# Tuning an antibody Fv against a DUF4404 protein

The target is a DUF4404 family protein from Vibrionaceae: MNQNVENAIQQVLDQIDDSPVMSVLAGVLKSQIDRQKVELEELLAAREQGLLTGDEFEVELEREKLIAEAEVLTAQIATKAEVQKAVNKAFNVLLKSVAV

The starting Fv, with heavy (H:) and light (L:) chains each numbered sequentially: VH: DVQLQESGPSLVKPSQTLSLTCSVTGDSSKVKIGSWIRKFPGNRLEYMGYVSKKGETDYNPSLKSRISITRDTSKNQYYLDLNSVTTEDTATYYCANNLLEYWGQGTLVTVSA VL: DIVLTQSPATLSVTPGNSVSLSCRASQSLASSLHWYQQKSHESPRLLIKYADLRESGIPSRFRGRGRGTRFRLSINSVETEDFGMYFCQQSFQFPFTFGGGTKLEIK

Every structure and binding effect here comes from computation, not measurement.

## Design 1

H:Tyr50 rests against target Pro20. L:Tyr50 touches target Ile9, Leu13, Ala26 and Gly27 and hydrogen-bonds to the Ser23 backbone, while L:Glu55 has no lasting contact. Are H:Tyr50Phe, L:Tyr50Pro and L:Glu55Ile together favourable for binding?

Prediction: No, highly unfavourable.

No reliable pose emerges, and the starting Fv remains the incumbent. Trading a well-packed ring for proline is a plausible cause, though all three changes are suspects.

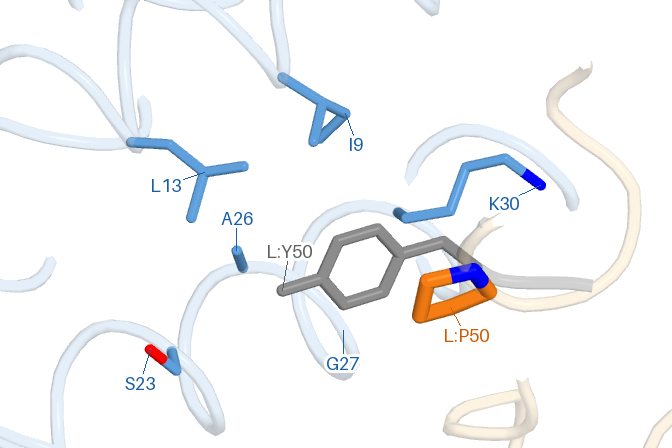
L:Tyr50Pro overlaid on the incumbent's pose, with the old side chain gray, the new one orange and target residues, including Leu13 and Ala26, blue. Only one of the repeated predictions is pictured each time, with dashes for its possible hydrogen bonds; the description keeps to bonds found in a majority of the models.

## Design 2

H:Ile33 lies against target Asp18, Ser19 and Pro20, while L:Tyr50 covers the helical surface around Leu13 and Ala26. Would H:Ile33Leu with L:Tyr50Asn help or hurt?

Prediction: Hurt, badly.

The Fv cannot be placed with confidence. Asparagine is probably too small and polar to replace the ring, and the reshaped H:33 may contribute.

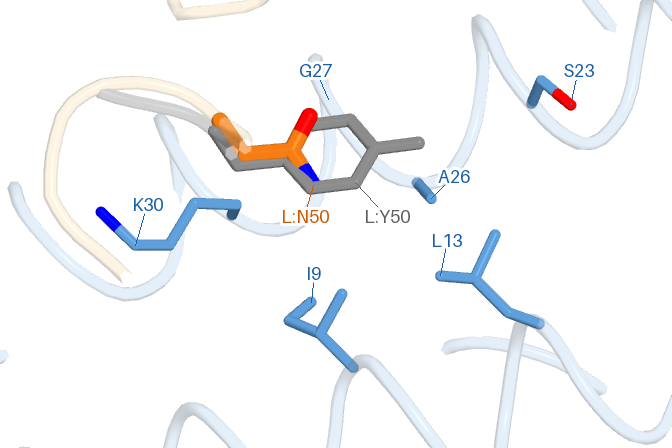
L:Tyr50Asn overlaid near target Ile9, Leu13 and Ala26.

## Design 3

L:Asp52 forms a salt bridge with target Lys30 but sits near the like-charged Asp34. L:Glu55 has no regular partner. How is binding affected by L:Asp52Ser and L:Glu55Asp?

Prediction: Negatively.

The pose is uncertain, but losing the salt bridge may cost more than easing the repulsion saves.

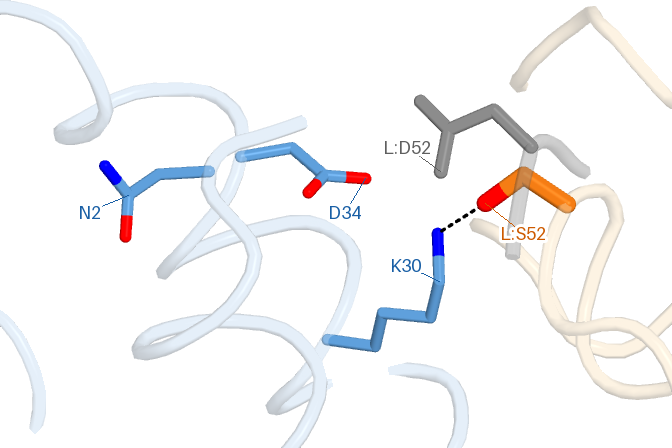
L:Asp52Ser with target Asn2, Lys30 and Asp34.

## Design 4

L:Ser56, in CDR-L2, makes no persistent contact with the target. Does binding rise after L:Ser56Leu?

Prediction: No, it stays about flat.

Leucine finds no partner either, which likely explains the indifference. L:Phe92 picks up target Val28, but the incumbent stays.

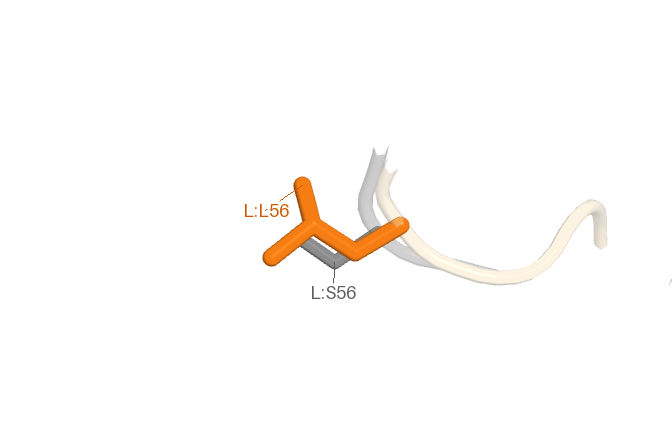
L:Ser56Leu, with no target residue near enough to draw.

## Design 5

H:Glu56 grazes target Asp18, whereas L:Tyr50 sits against Ile9, Leu13, Ala26 and Gly27. Are H:Glu56Leu and L:Tyr50Asn likely to reinforce the interaction?

Prediction: No, they likely undermine it severely.

No dependable pose results. L:Tyr50Asn has now fared badly with different companions, which points toward the missing ring.

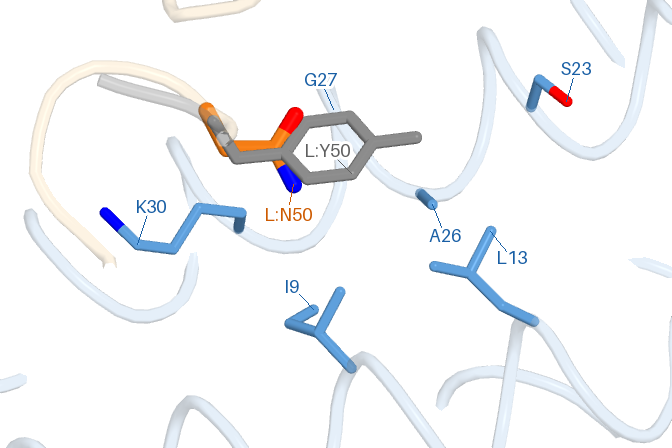
L:Tyr50Asn overlaid near target Leu13, Ser23 and Gly27.

## Design 6

H:Asn98 hydrogen-bonds to target Ser23, and L:Ser91 brushes Val24. Is H:Asn98Tyr with L:Ser91Trp a favourable combination?

Prediction: No, unfavourable.

The new contacts are unresolved. Two bulky rings may crowd a stretch of helix that smaller side chains approach comfortably.

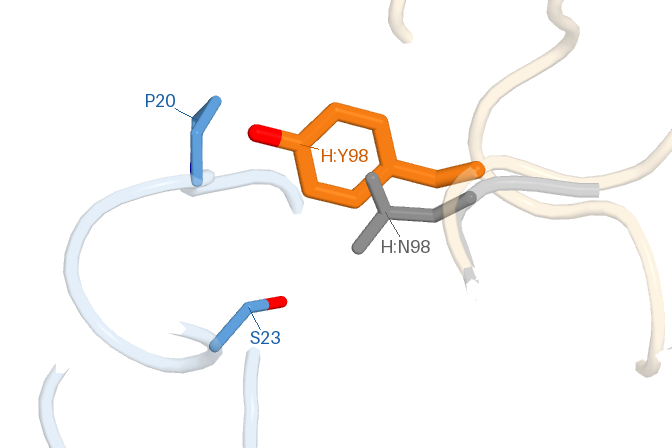
H:Asn98Tyr overlaid near target Pro20 and Ser23.

## Design 7

H:Asn98 bonds to target Ser23, L:Leu53 leans on Glu6, Ile9 and Lys30, and L:Phe92 meets Val24. Would H:Asn98Thr, L:Leu53Ser and L:Phe92Met help or hurt?

Prediction: Hurt, by a wide margin.

There is no trustworthy pose. Reduced hydrophobic packing is a reasonable guess, but three contact sites change at once.

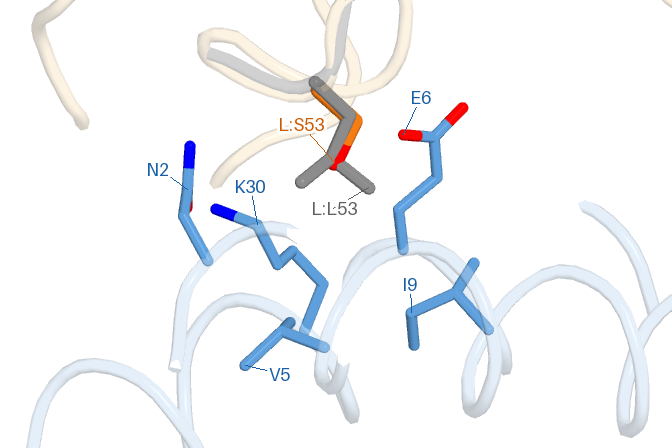
L:Leu53Ser overlaid near target Glu6, Ile9 and Lys30.

## Design 8

L:Ser31 nestles against the target's Lys30 and Ser31, while L:Ser56 has no stable contact. How is binding affected by L:Ser31Gln and L:Ser56Tyr?

Prediction: Negatively.

Placement becomes doubtful. Since L:56 tolerates leucine, the likelier problem is fitting the longer glutamine against the helix.

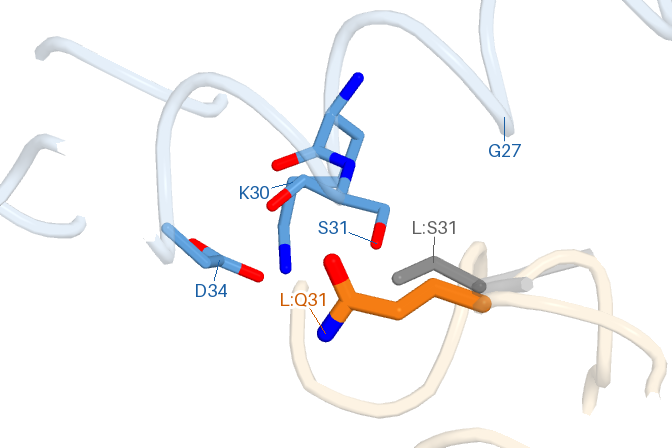
L:Ser31Gln overlaid near target Gly27, Lys30 and Ser31.

## Design 9

L:Ser31 touches target Lys30 and Ser31, and L:Phe92 covers Val24. Does binding rise after L:Ser31Asn and L:Phe92Leu?

Prediction: No, it falls sharply.

Without a reliable pose, crowding at L:31 and lost aromatic packing at L:92 both remain possible explanations.

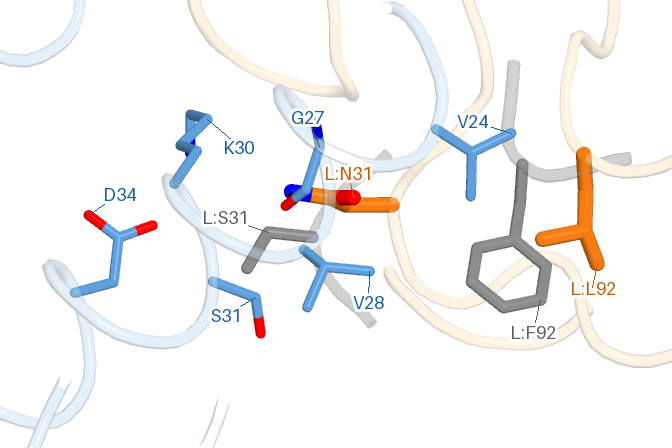
L:Ser31Asn and L:Phe92Leu with target Val24, Val28, Lys30 and Ser31.

## Design 10

L:Tyr50 spans the target patch around Leu13 and Ala26, and L:Asp52 pairs with Lys30. Are L:Tyr50Asn and L:Asp52Glu likely to reinforce the interaction?

Prediction: No, they likely weaken it greatly.

The complex is poorly defined. Glutamate keeps the negative charge, so suspicion again falls on the lost tyrosine, although the longer acid may also fit badly.

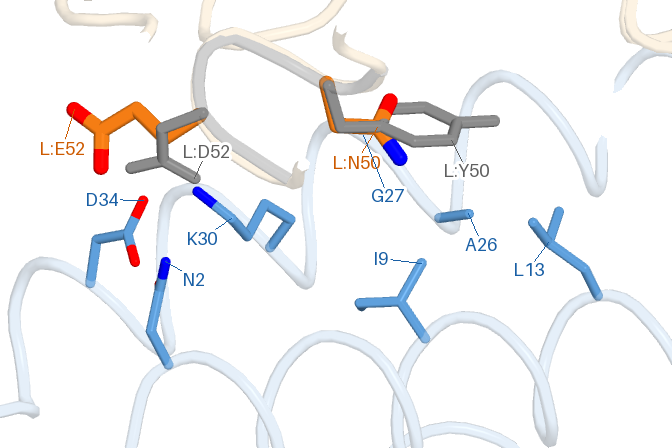
L:Tyr50Asn and L:Asp52Glu overlaid near target Leu13, Lys30 and Asp34.

## Design 11

H:Ile33 contacts target Asp18 through Pro20, H:Leu99 touches Leu13, and L:Ser31 meets target Lys30 and Ser31. Are H:Ile33Lys, H:Leu99Tyr and L:Ser31Glu favourable together?

Prediction: No, unfavourable.

The new charges look complementary to target Asp18 and Lys30, yet no convincing pose appears. The larger side chains may disrupt the existing packing.

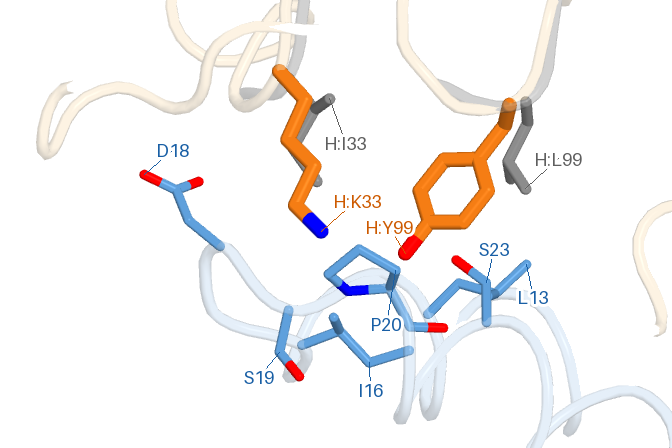
H:Ile33Lys and H:Leu99Tyr overlaid near target Leu13, Asp18 and Pro20.

## Design 12

L:Asp52 bridges to target Lys30, with Asp34 nearby. Would L:Asp52Thr alone help or hurt?

Prediction: Hurt, heavily.

This single change leaves the pose unresolved. As with serine in Design 3, a neutral side chain cannot keep the salt bridge, and threonine's branching may add a penalty.

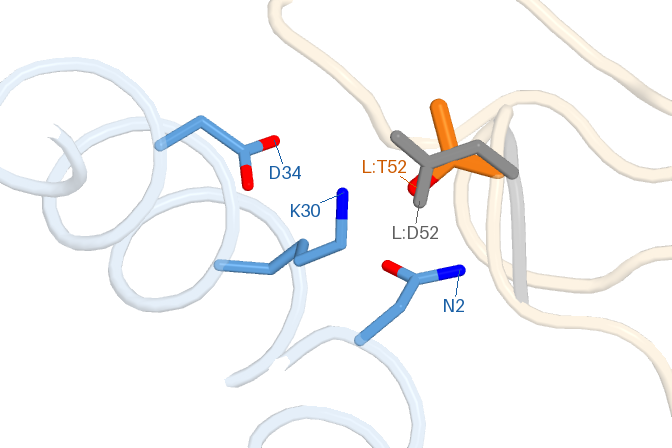
L:Asp52Thr overlaid near target Lys30 and Asp34.

## Design 13

L:Ala30 touches target Val28, and L:Ser32 skims Val24 and Gly27. How is binding affected by L:Ala30Tyr and L:Ser32Ala?

Prediction: Positively, making this the incumbent.

L:Tyr30 reaches both target Val28 and Ser31, while L:Ala32 only grazes Gly27. Between them, L:Ser31 gains a backbone-to-backbone hydrogen bond with Gly27. The two changes may jointly seat CDR-L1 more snugly on the helix.

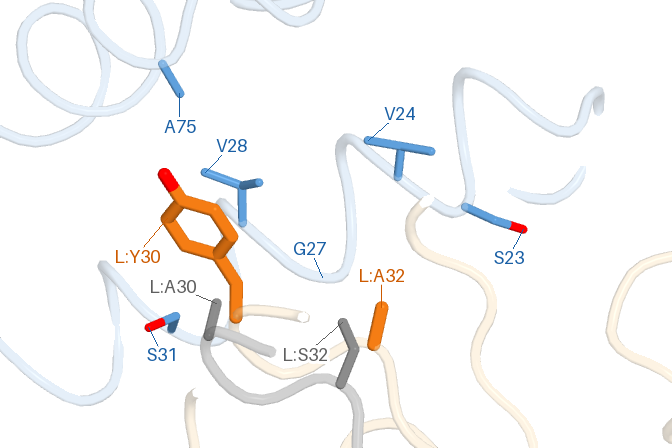
L:Ala30Tyr and L:Ser32Ala with target Gly27, Val28 and Ser31.

## Design 14

L:Phe94, in CDR-L3, has no consistent target contact. Does binding rise after L:Phe94Tyr?

Prediction: Yes, it rises, and the change joins the incumbent.

The tyrosine settles against target Pro20 and Val24. Elsewhere, L:Tyr50 gains contact with Lys30, and L:Phe96 loses Pro20. Since the only addition is a hydroxyl, that polar tip probably helps position the ring against the target.

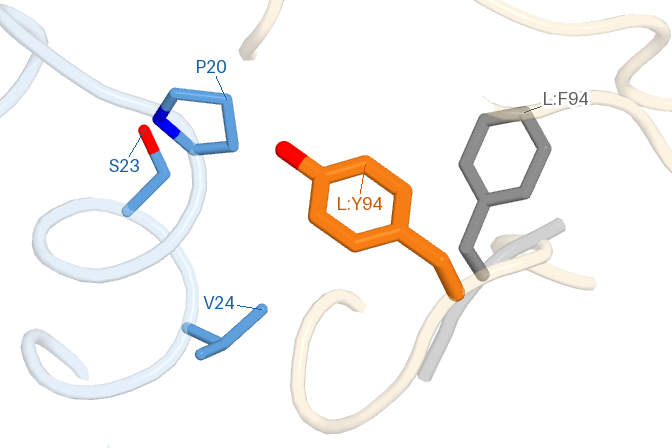
L:Phe94Tyr with target Pro20, Ser23 and Val24.

## Design 15

In CDR-H3, H:Asn98 hydrogen-bonds to target Ser23, H:Leu99 now rests on Asp17, and H:Glu101 holds a like charge near that same aspartate. Are H:Asn98Leu, H:Leu99Arg and H:Glu101Asn likely to reinforce the interaction?

Prediction: Yes, it is likely reinforced, and all three carry forward.

H:Arg99 forms a salt bridge with target Asp14, hydrogen-bonds to its backbone and lies against Asp17. H:Leu98 touches Ser23, and H:Asn101 has no lasting contact. Adding a positive charge while removing a negative one plausibly suits this acidic patch, though the credit cannot be divided.

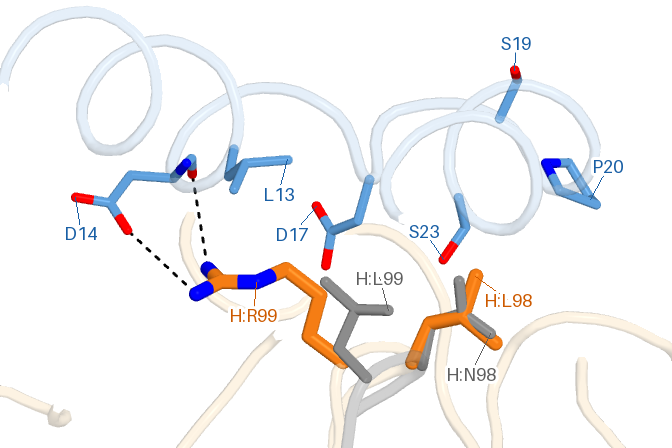
H:Leu99Arg and H:Asn98Leu with target Asp14, Asp17 and Ser23.

## Design 16

L:Tyr50 now contacts target Leu13, Ala26, Gly27 and Lys30, with a backbone hydrogen bond to the lysine. L:Ser91 and L:Phe96 lightly touch Ser23 and Val24. Are L:Tyr50Phe, L:Ser91Glu and L:Phe96Glu favourable for binding?

Prediction: No, strongly unfavourable.

L:Phe50 keeps the tyrosine's contacts, L:Glu91 remains marginal, and L:Glu96 makes no steady contact. Elsewhere, H:Leu98 loses target Ser23, H:Arg99 loses its salt bridge, and L:Tyr94 loses a hydrogen bond to the Pro20 backbone. The glutamates are the likelier culprits, bringing charge toward an uncharged surface.

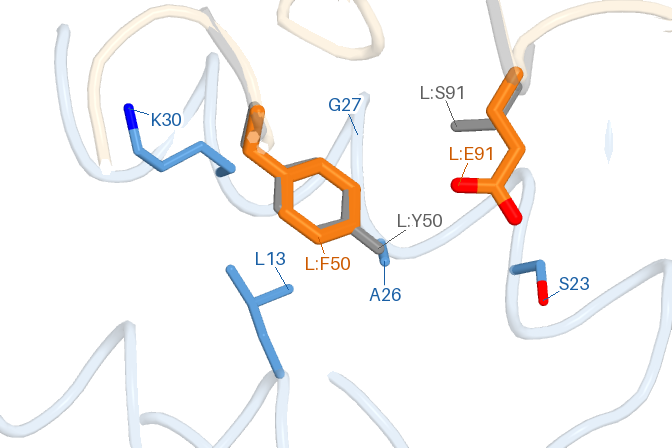
L:Tyr50Phe and L:Ser91Glu with target Leu13, Ser23 and Lys30.

## Design 17

H:Arg99 and the framework residue L:Lys49 both form salt bridges with target Asp14, while L:Tyr30 covers target Val28, Ser31 and Ala75. Would H:Arg99Tyr, L:Tyr30Arg and L:Lys49Ser help or hurt?

Prediction: Hurt, severely, so the incumbent stands.

No credible pose remains. Removing both charge partners of Asp14 along with an aromatic contact probably weakens two separate anchors.

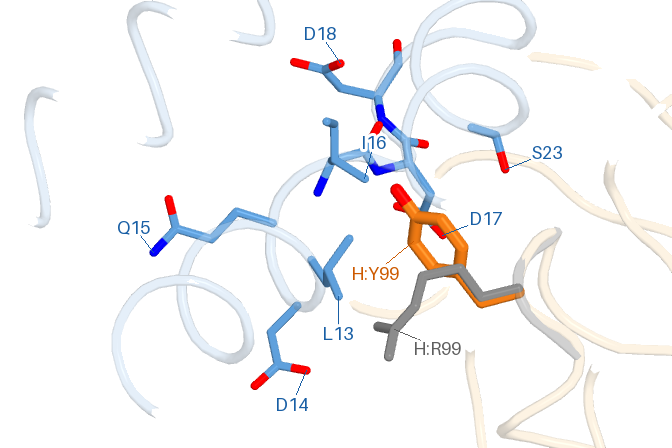
H:Arg99Tyr overlaid near target Leu13, Asp14 and Asp17.

## What this target wants

Design 15 is the best overall, with predicted binding far better than the start. It carries H:Asn98Leu, H:Leu99Arg, H:Glu101Asn, L:Ala30Tyr, L:Ser32Ala and L:Phe94Tyr.

Its sequence: VH: DVQLQESGPSLVKPSQTLSLTCSVTGDSSKVKIGSWIRKFPGNRLEYMGYVSKKGETDYNPSLKSRISITRDTSKNQYYLDLNSVTTEDTATYYCANLRLNYWGQGTLVTVSA VL: DIVLTQSPATLSVTPGNSVSLSCRASQSLYSALHWYQQKSHESPRLLIKYADLRESGIPSRFRGRGRGTRFRLSINSVETEDFGMYFCQQSFQYPFTFGGGTKLEIK

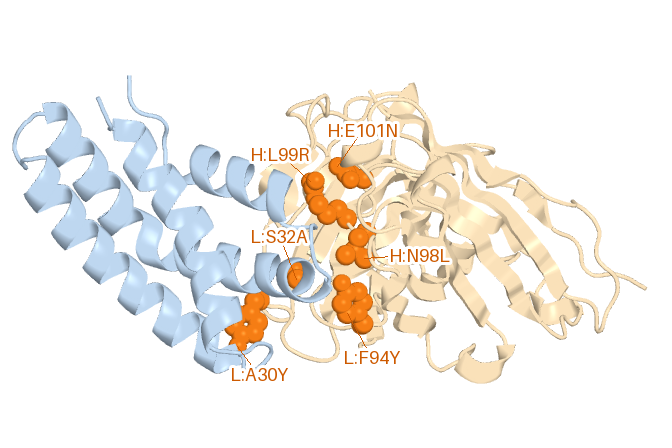
The final complex, with the target pale blue, the binder pale orange and side chains that differ from the start as orange spheres.

The predictions favour aromatic rings against the target's helices: L:Tyr50 over Leu13, Ala26 and Gly27, L:Tyr30 and L:Phe92 around Val28, and L:Tyr94 at Pro20 and Val24, where tyrosine outperforms phenylalanine. Small residues at L:31 and L:32 appear to let CDR-L1 approach closely, while H:Ile33 and H:Tyr50 cover Pro20 and H:Leu98 meets Ser23.

They also favour locally matched charges: aspartate at L:52 for target Lys30, H:Arg99 and L:Lys49 for Asp14, and a neutral H:101 in place of an acid near Asp17.

Only the preferences at L:52 and L:94 rest on single changes, and the others are inferred from combinations and modelled contacts. With that caution, the predictions argue against neutralising L:52, removing the ring at L:50 or L:92, enlarging L:31, or pointing acids at the target's Ser23 and Val24.